# Reshaping a helical minibinder against a Frankiaceae NUDIX hydrolase

The target is a NUDIX hydrolase from Frankiaceae, part of a family that typically cleaves nucleoside diphosphate derivatives. The site spans several strands and the loops and helices beside them. The binder is a 67-residue chain that meets it with two helices and their connecting loop. All structures and binding effects described here are computed, not measured.

Target sequence: MAPSADRTEISARLLILTEDRVLLAGHRGRTWYFLPGGRLSPGETIEHALRRGTGQETGFDIRALDFVGCVEHDYSVGTDKVHELMTVFAAPLPWAAQIISHDPELHLFSVDLDDLARRDLRPAALKNMIFDWVRDARPAWRTSLPAG

Starting binder: MRRRRFDVEAVLKEIEEAIKEHAEHVERFAEKLGDPEQKIALLEIFRYMTTALAYSIVKKALEEAEE

A model of the two together, with the target as the first chain:
Amino acid sequence: MAPSADRTEISARLLILTEDRVLLAGHRGRTWYFLPGGRLSPGETIEHALRRGTGQETGFDIRALDFVGCVEHDYSVGTDKVHELMTVFAAPLPWAAQIISHDPELHLFSVDLDDLARRDLRPAALKNMIFDWVRDARPAWRTSLPAG
Amino acid sequence: MRRRRFDVEAVLKEIEEAIKEHAEHVERFAEKLGDPEQKIALLEIFRYMTTALAYSIVKKALEEAEE
């Protein structure tokens, strides 16, 4: 019998935002969206994970991006519970043309902020972080977890 | 008359307080990590956040001083 395995993950995501448009990722047939990027593999740096998750294997220096913040949240994969710390970095929209997905079911598209407000962007705290960032450009740590 | 004086001591105090608050988040999250490589990544996150907080706080204060 295989037991349920709780685990803790760190991920890195790219917020490509210019003026009032944001690049989103979605899978065909799903009604929710996410930012491009990916989970850190063992031993992987945040910069490498961003490069791999966005198809920018050789192309950028993370120091040229703005750090937007972190979102803590929990989710389940089957019987496994995952506690995730998602890190978010901002880049200007021209980088959108360089984002490559290796998943044929993944599509990338940009939306304006009014459209973003109506969409199911996950995790939910991420949407509020983006709106606060547009207003204040102040880095933040968001958590849905009980105070510790 | 319209320009606020840039108060270095107040800016440094705000940065210190923001960093202390973030450090509390980092310490709490670190308790959930068993993997040393994840702890290293978390320390890099701490560096990104502290650098970004300091920049944001200083930038805001400079903009207010120019008004």
């Amino acid at each position: 019998m295989a037991p349920s395995a709780d685990r803790t993950e760190i991920s890195a995501r790219l917020l490509i935002l210019t003026e009032d448009r944001v690049l989103l990722a979605g899978h065909r047939g799903r009604t929710w969206y996410f930012l491009p990027g990916g989970r850190l593999s063992p031993g992987e740096t945040i910069e490498h994970a961003l490069r791999r998750g966005t198809g920018q294997e050789t192309g950028f220096d993370i120091r040229a991006l703005d750090f937007v913040g972190c979102v803590e949240h929990d989710y389940s994969v089957g019987t496994d519970k995952v506690h995730e710390l998602m890190t978010v970095f901002a880049a200007p929209l021209p980088w959108a043309a360089q984002i490559i997905s290796h998943d044929p079911e993944l599509h990338l598209f940009s939306v304006d902020l009014d459209d973003l407000a109506r969409r199911d962007l996950r995790p939910a705290a991420l949407k509020n972080m983006i709106f606060d960032w547009v207003r204040d450009a102040r880095p933040a740590w968001r958590t849905s977890l009980p105070a510790g | 008359m319209r320009r606020r004086r840039f108060d270095v001591e107040a800016v440094l105090k705000e940065i210190e307080e923001a960093i202390k608050e973030h450090a509390e988040h980092v310490e709490r999250f670190a308790e959930k990590l068993g993997d040393p490589e994840q702890k290293i990544a978390l320390l890099e996150i701490f560096r990104y956040m502290t650098t970004a907080l300091a920049y944001s706080i200083v930038k805001k204060a400079l903009e207010e001083a120019e008004e």

Each step applies a few swaps to the running best, initially the starting binder.

Step 1. K32T/L33I/A52L changes binder Lys32, which contacts the target's Thr8 backbone and His83; loop residue Leu33, against Thr8; and Ala52, against Phe67 and Pro139. Under this variant, interaction is predicted to be strongly disfavoured. Thr32 loses the backbone hydrogen bond, Leu52 reaches target Phe89, and the binder shifts. Leucine may be too bulky here, though the swaps cannot be separated.

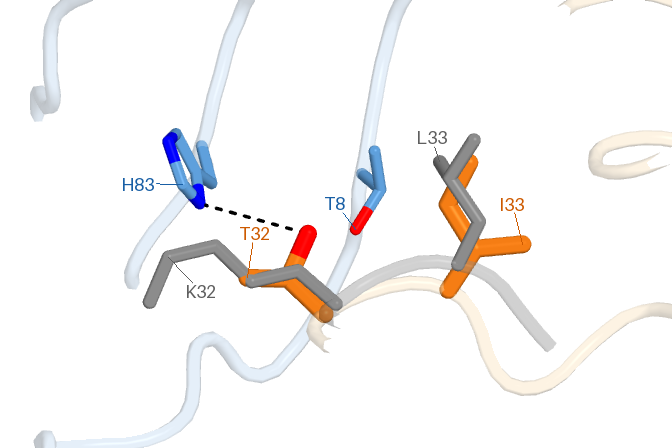
K32T and L33I near Thr8 and His83, with old side chains gray, new ones orange and target residues blue. These views use one predicted model apiece and draw its polar contacts as dashes; some don't hold up in repeat predictions, and the text doesn't count them.

Step 2. K20E/E37Y/M49F alters binder Lys20, which has no lasting contact; Glu37, hydrogen-bonded to the target's Gly43 backbone; and Met49, which lies against Phe67, Pro139, Ala140 and Trp141. Against the running best, the variant loses on predicted affinity. Phe49 keeps methionine's partners, but Tyr37 gives up the hydrogen bond and binder Arg28 loses its salt bridge to target Glu72. No single swap can be blamed.

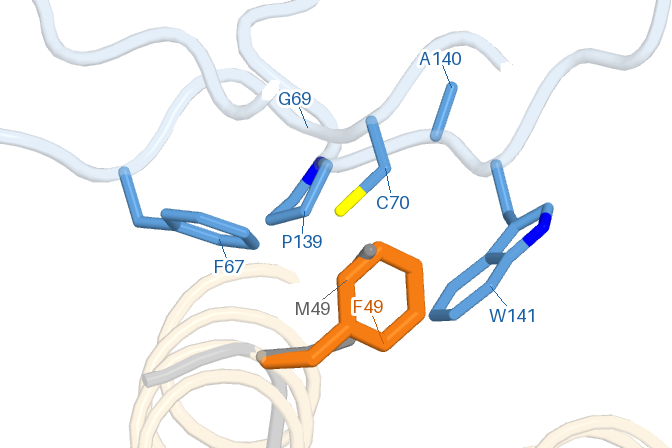
M49F amid target Phe67, Pro139, Ala140 and Trp141.

Step 3. R28S/A52V/L53K replaces binder Arg28, paired with target Glu72, along with Ala52 and Leu53, both touching Pro139. With these swaps applied, predicted binding is sharply reduced. No reliable pose emerges, so there are no contacts to interpret. Putting a branched side chain and a charge against a nonpolar patch could be costly.

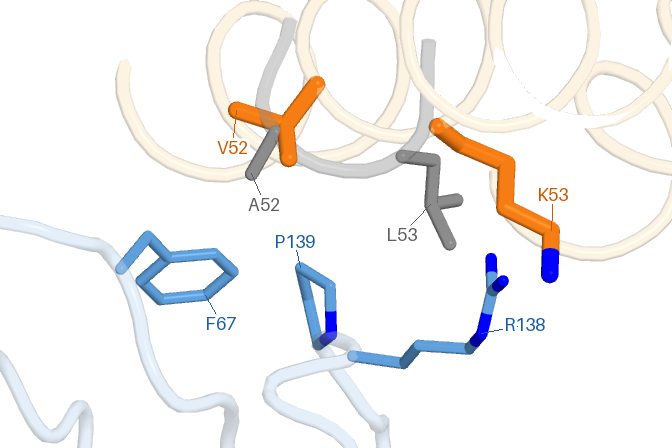
A52V and L53K with target Phe67, Arg138 and Pro139.

Step 4. R28W/I57Q swaps the binder's salt-bridging Arg28 and its Ile57, which rests on target Arg138. Relative to the running best, the pair greatly weakens the modelled association. Trp28 finds target Leu145, Gln57 only grazes Arg138, and binder Glu14 loses its salt bridge to that arginine. The new nonpolar contact apparently cannot repay the lost charge pairs.

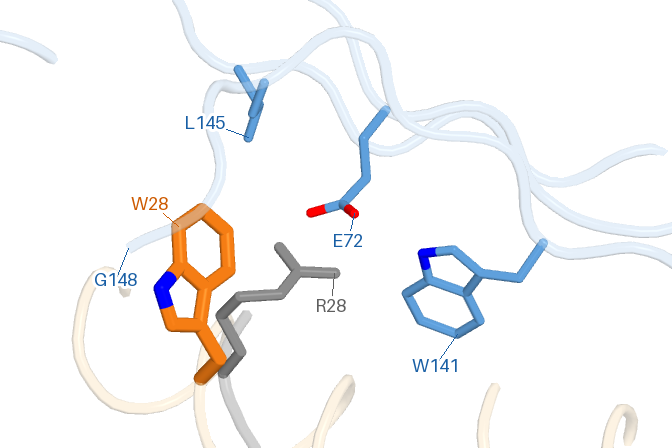
R28W with target Glu72, Trp141 and Leu145.

Step 5. K32P/E37D/M49N changes binder Lys32, at target Thr8 and His83; Glu37, at Gly43; and Met49, between Phe67 and Trp141. The variant is expected to bind less strongly than the running best. Asp37 preserves the hydrogen bond, but Pro32 disengages and Asn49 retains only Phe67. A short polar amide probably fills this hydrophobic pocket poorly, and proline may disturb the first helix.

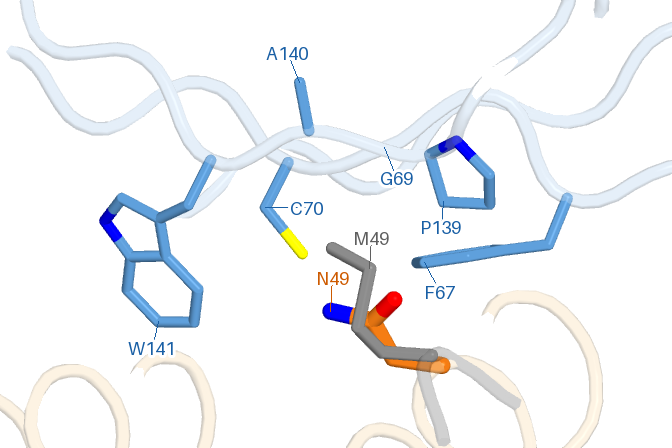
M49N with target Phe67, Pro139 and Trp141.

Step 6. R28Y/I45V exchanges binder Arg28, the partner of target Glu72, and trims Ile45, which sits against Ile46 and Thr87. Under this variant, the computed interaction is disfavoured. Tyr28 makes no stable contact, while Val45 trades target Ile46 for Leu85. Either the missing charge or the smaller side chain could be responsible.

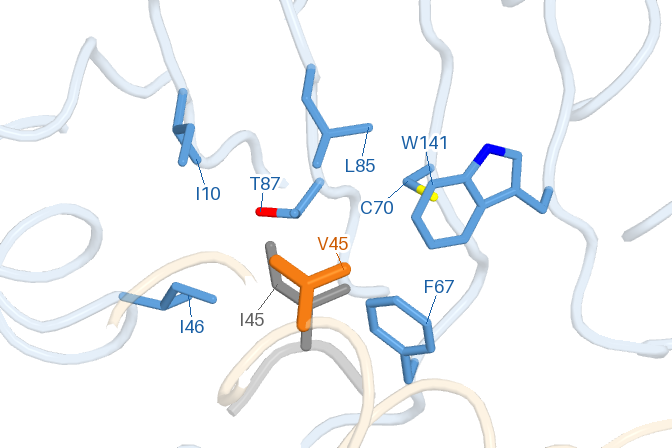
I45V among target Ile46, Leu85 and Thr87.

Step 7. A18F/E37R/A41P alters binder Ala18, which brushes target Arg138; Glu37, bonded to Gly43; and Ala41, lightly touching Ile10, Leu40 and Ile46. Against the running best, it loses heavily on predicted affinity. Phe18 and Pro41 pack more closely and Arg37 moves to target Pro42, yet binder Arg28 and Phe29 both lose contacts. Proline, lacking a backbone NH, may distort the second helix.

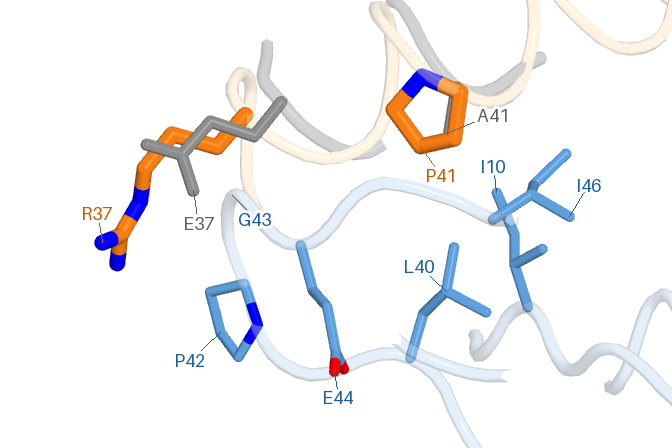
A41P and E37R near target Ile10, Leu40, Pro42 and Gly43.

Step 8. H22F/E37N replaces binder His22, against target Trp141, and Glu37, bonded to the Gly43 backbone. With both applied, predicted binding is maintained. Phe22 still meets Trp141, and Asn37 touches Gly43 without the hydrogen bond, which suggests that this bond is dispensable.

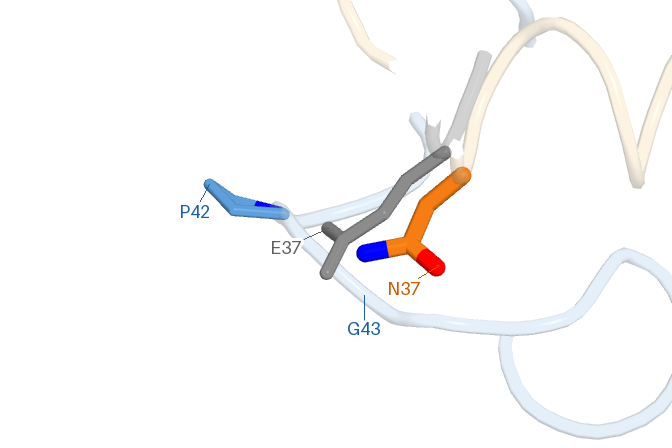
E37N beside target Pro42 and Gly43.

Step 9. F29L/I57D changes binder Phe29, spread across target Thr8, Glu72, His83, Glu84, Leu85 and Trp141, and Ile57, on Arg138. Relative to the running best, the modelled association is essentially unaltered. Leu29 keeps only Glu72, Leu85 and Trp141, while Asp57 forms a salt bridge with Arg138. Gain and loss may cancel, and the variant is not carried forward.

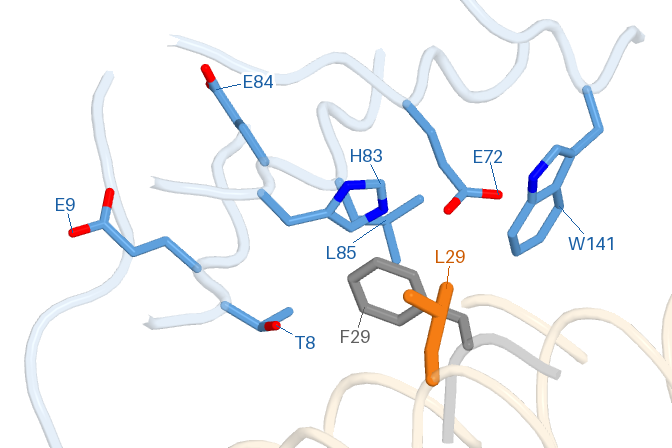
F29L with target Thr8, Glu72, His83, Leu85 and Trp141.

Step 10. K32Q/L53F swaps binder Lys32, at target Thr8 and His83, and Leu53, on Pro139. The variant is predicted to bind less strongly than the running best. Gln32 scarcely reaches its partners, while Phe53 stays on Pro139. Target Arg138 loses binder Glu14 and ends up near binder Lys60, so charge repulsion may contribute.

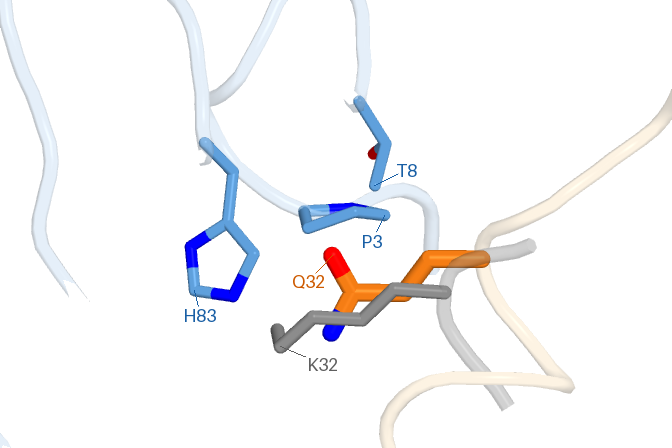
K32Q near target Thr8 and His83.

Step 11. V26T/E37Y/A52G alters binder Val26, on target Trp141; Glu37, at Gly43; and Ala52, against Phe67 and Pro139. Under this variant, the predicted interaction is favoured, and it becomes the running best. Thr26 and Gly52 make only faint contact, and Tyr37 lies on Gly43. Binder Gln38 gains target Ile10, while Leu53 and Ser56 gain Arg138. Removing the methyl group at 52 may let the helix settle closer, consistent with the losses in steps 1 and 3, but no swap is tested alone.

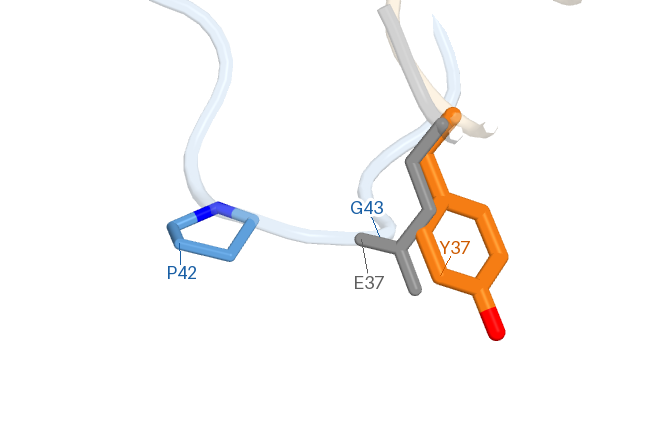
E37Y beside target Pro42 and Gly43.

Step 12. F29H/I45M replaces binder Phe29, which covers target Thr8, Glu72, His83, Leu85 and Trp141, and Ile45, against Ile46 and Thr87. Against the new running best, the variant loses on computed affinity. His29 holds only Glu72 and Trp141, and Met45 leaves Ile46 for Cys70 and Trp141. Both phenylalanine and leucine reach target Leu85, so the more polar histidine may suit this surface less well.

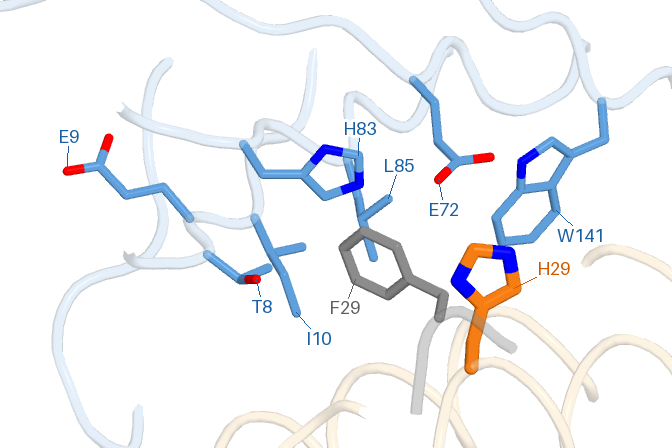
F29H with target Glu72, His83, Leu85 and Trp141.

Step 13. H25F/Y48L/G52M changes binder His25, on target Trp141; Tyr48, against Ile62, Phe67 and Phe89; and Gly52, just touching Pro139. With these applied, predicted binding is greatly reduced. Phe25 extends to Glu72 and Leu85, and Met52 meets Phe67, but Leu48 merely skims Ile62. Lost aromatic packing and renewed bulk at 52 are both plausible causes.

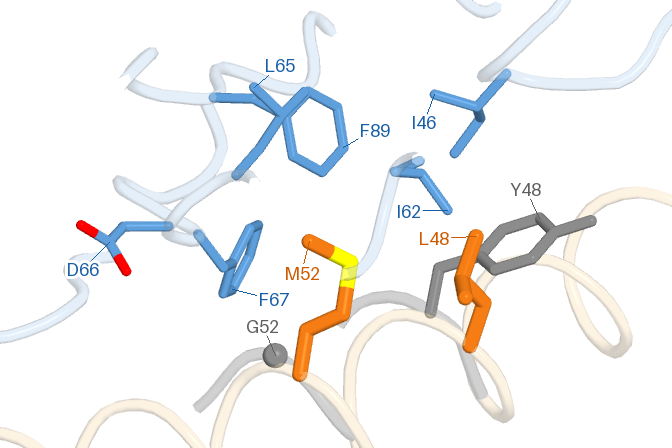
Y48L and G52M near target Ile62, Phe67 and Phe89, with the old binder laid onto the new pose.

Step 14. A41M/E44I swaps binder Ala41, lightly touching target Ile10, Leu40 and Ile46, and Glu44, which has no persistent partner. Relative to the running best, the pair weakens the modelled association. Met41 packs against target Leu40, Thr45 and Ile46, which Ile44 also grazes. However, binder Gln38 and Ser56 lose their hydrogen bonds to the target backbone, perhaps because the added bulk displaces the helix.

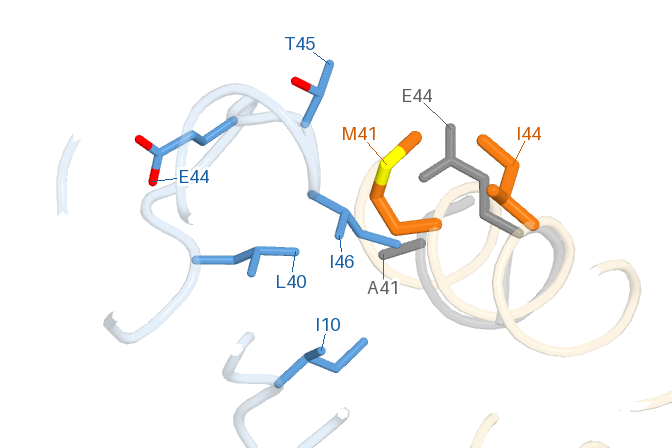
A41M and E44I with target Leu40, Thr45 and Ile46.

Step 15. L42M/Y48I alters binder Leu42, in slight contact with target Ile10, Leu85 and Trp141, and Tyr48, against Ile62, Phe67 and Phe89. The variant is expected to bind less strongly than the running best. Met42 engages Ile10 and Leu85, but Ile48 misses Phe89, and binder Gln38 loses its bond to the Thr8 backbone. Together with step 13, this suggests that position 48 benefits from a ring's reach.

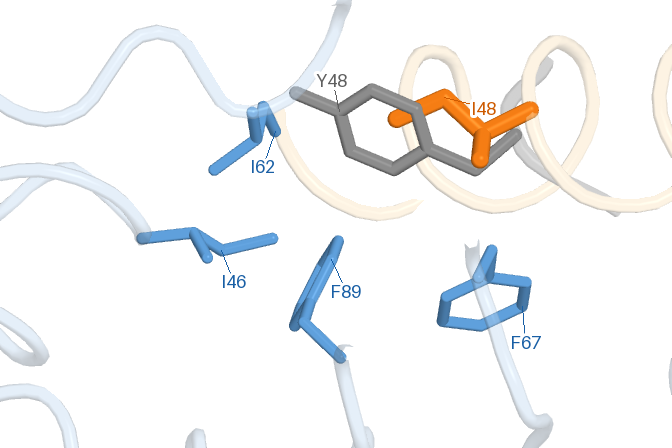
Y48I with target Ile62, Phe67 and Phe89.

Step 16. H22Q/Y37E/M49F changes binder His22, now only brushing target Trp141; Tyr37, on Gly43; and Met49, in the pocket between Phe67 and Trp141. Under this variant, the predicted interaction is about unaffected, so the running best stays. Gln22 remains peripheral, Glu37 recovers its hydrogen bond, and Phe49 additionally reaches target Gly69 and Cys70. The contacts do not explain why these gains yield only a tie.

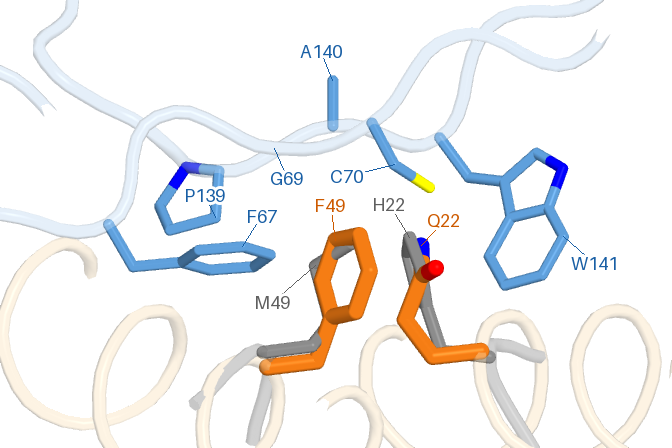
M49F and H22Q with target Phe67, Gly69, Cys70 and Trp141.

Step 17. L33T/M49F replaces binder Leu33, against target Thr8, and the pocket residue Met49. Against the running best, the variant wins on predicted affinity and takes its place. Thr33 adds a hydrogen bond to Thr8, Phe49 again reaches Gly69 and Cys70, and binder Lys32 hydrogen-bonds to target His83. Better polar pairing and a fuller pocket may act together, although steps 2 and 16 show that Phe49 guarantees no gain.

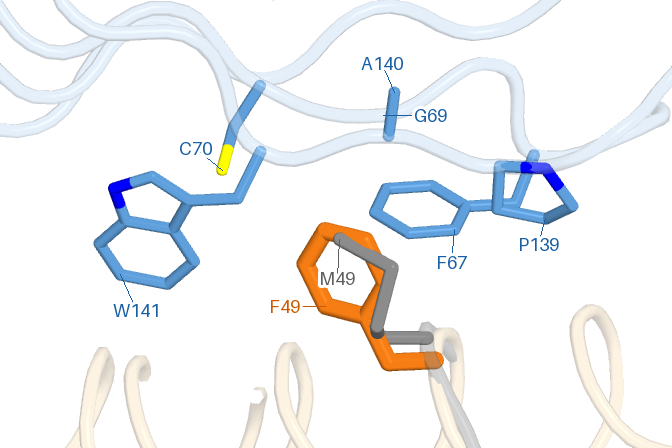
M49F amid target Phe67, Gly69, Cys70, Pro139 and Trp141.

Step 18. T33D/Y37L swaps binder Thr33, hydrogen-bonded to target Thr8, and Tyr37, on Gly43. With both applied, predicted binding is reduced. Asp33 keeps the bond and Leu37 adds target Pro42, but binder Thr26 leaves Trp141 and Lys32 loses a salt bridge with target Glu72. The new negative charge may compete for that neighbouring lysine.

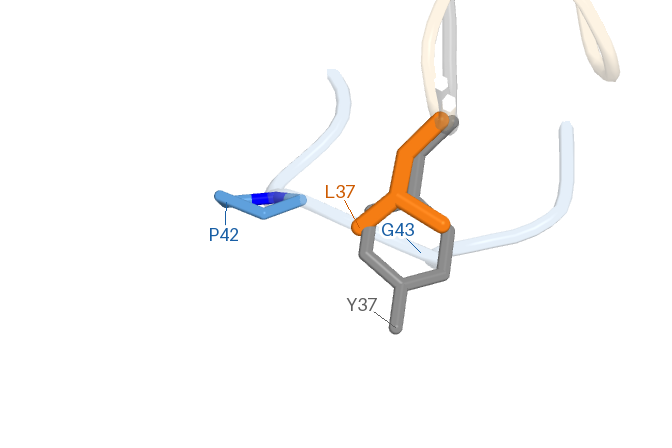
Y37L beside target Pro42 and Gly43.

The overall best is the step 17 design, carrying V26T/L33T/E37Y/M49F/A52G. It is predicted to bind better than the starting binder, with a confidently modelled interface.

Final binder: MRRRRFDVEAVLKEIEEAIKEHAEHTERFAEKTGDPYQKIALLEIFRYFTTGLAYSIVKKALEEAEE

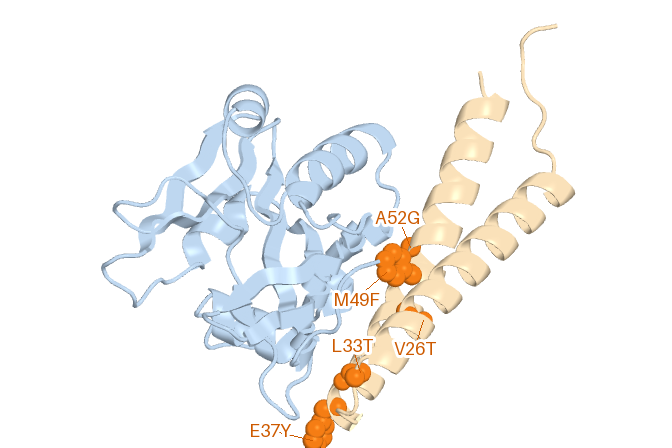
The final complex, with the target pale blue, the binder pale orange and side chains that differ from the start as orange spheres.

Although every swap is tested in combination, the predictions favour a hydrophobic centre. Binder position 48 suits an aromatic ring against target Phe67 and Phe89, and 49 suits phenylalanine or methionine between Phe67 and Trp141. Isoleucine at 45 and phenylalanine at 29 cover the nearby strands, with leucine at 29 tolerated alongside Asp57.

Around that centre, the models favour binder Lys32 near target Glu72 and His83, Thr33 and Gln38 bonding to Thr8, and Ser56 bonding to the Ala137 backbone. Target Arg138 pairs with binder Glu14 and accepts isoleucine or aspartate at 57. Binder positions 22 and 37 appear more forgiving.

The predictions argue against enlarging binder positions 41 and 52, placing proline in the helices, or putting a short polar residue at 49. Every variant replacing Arg28 or Lys32 also fares worse. Added contacts are worth little in these models when they cost interactions elsewhere along the helices.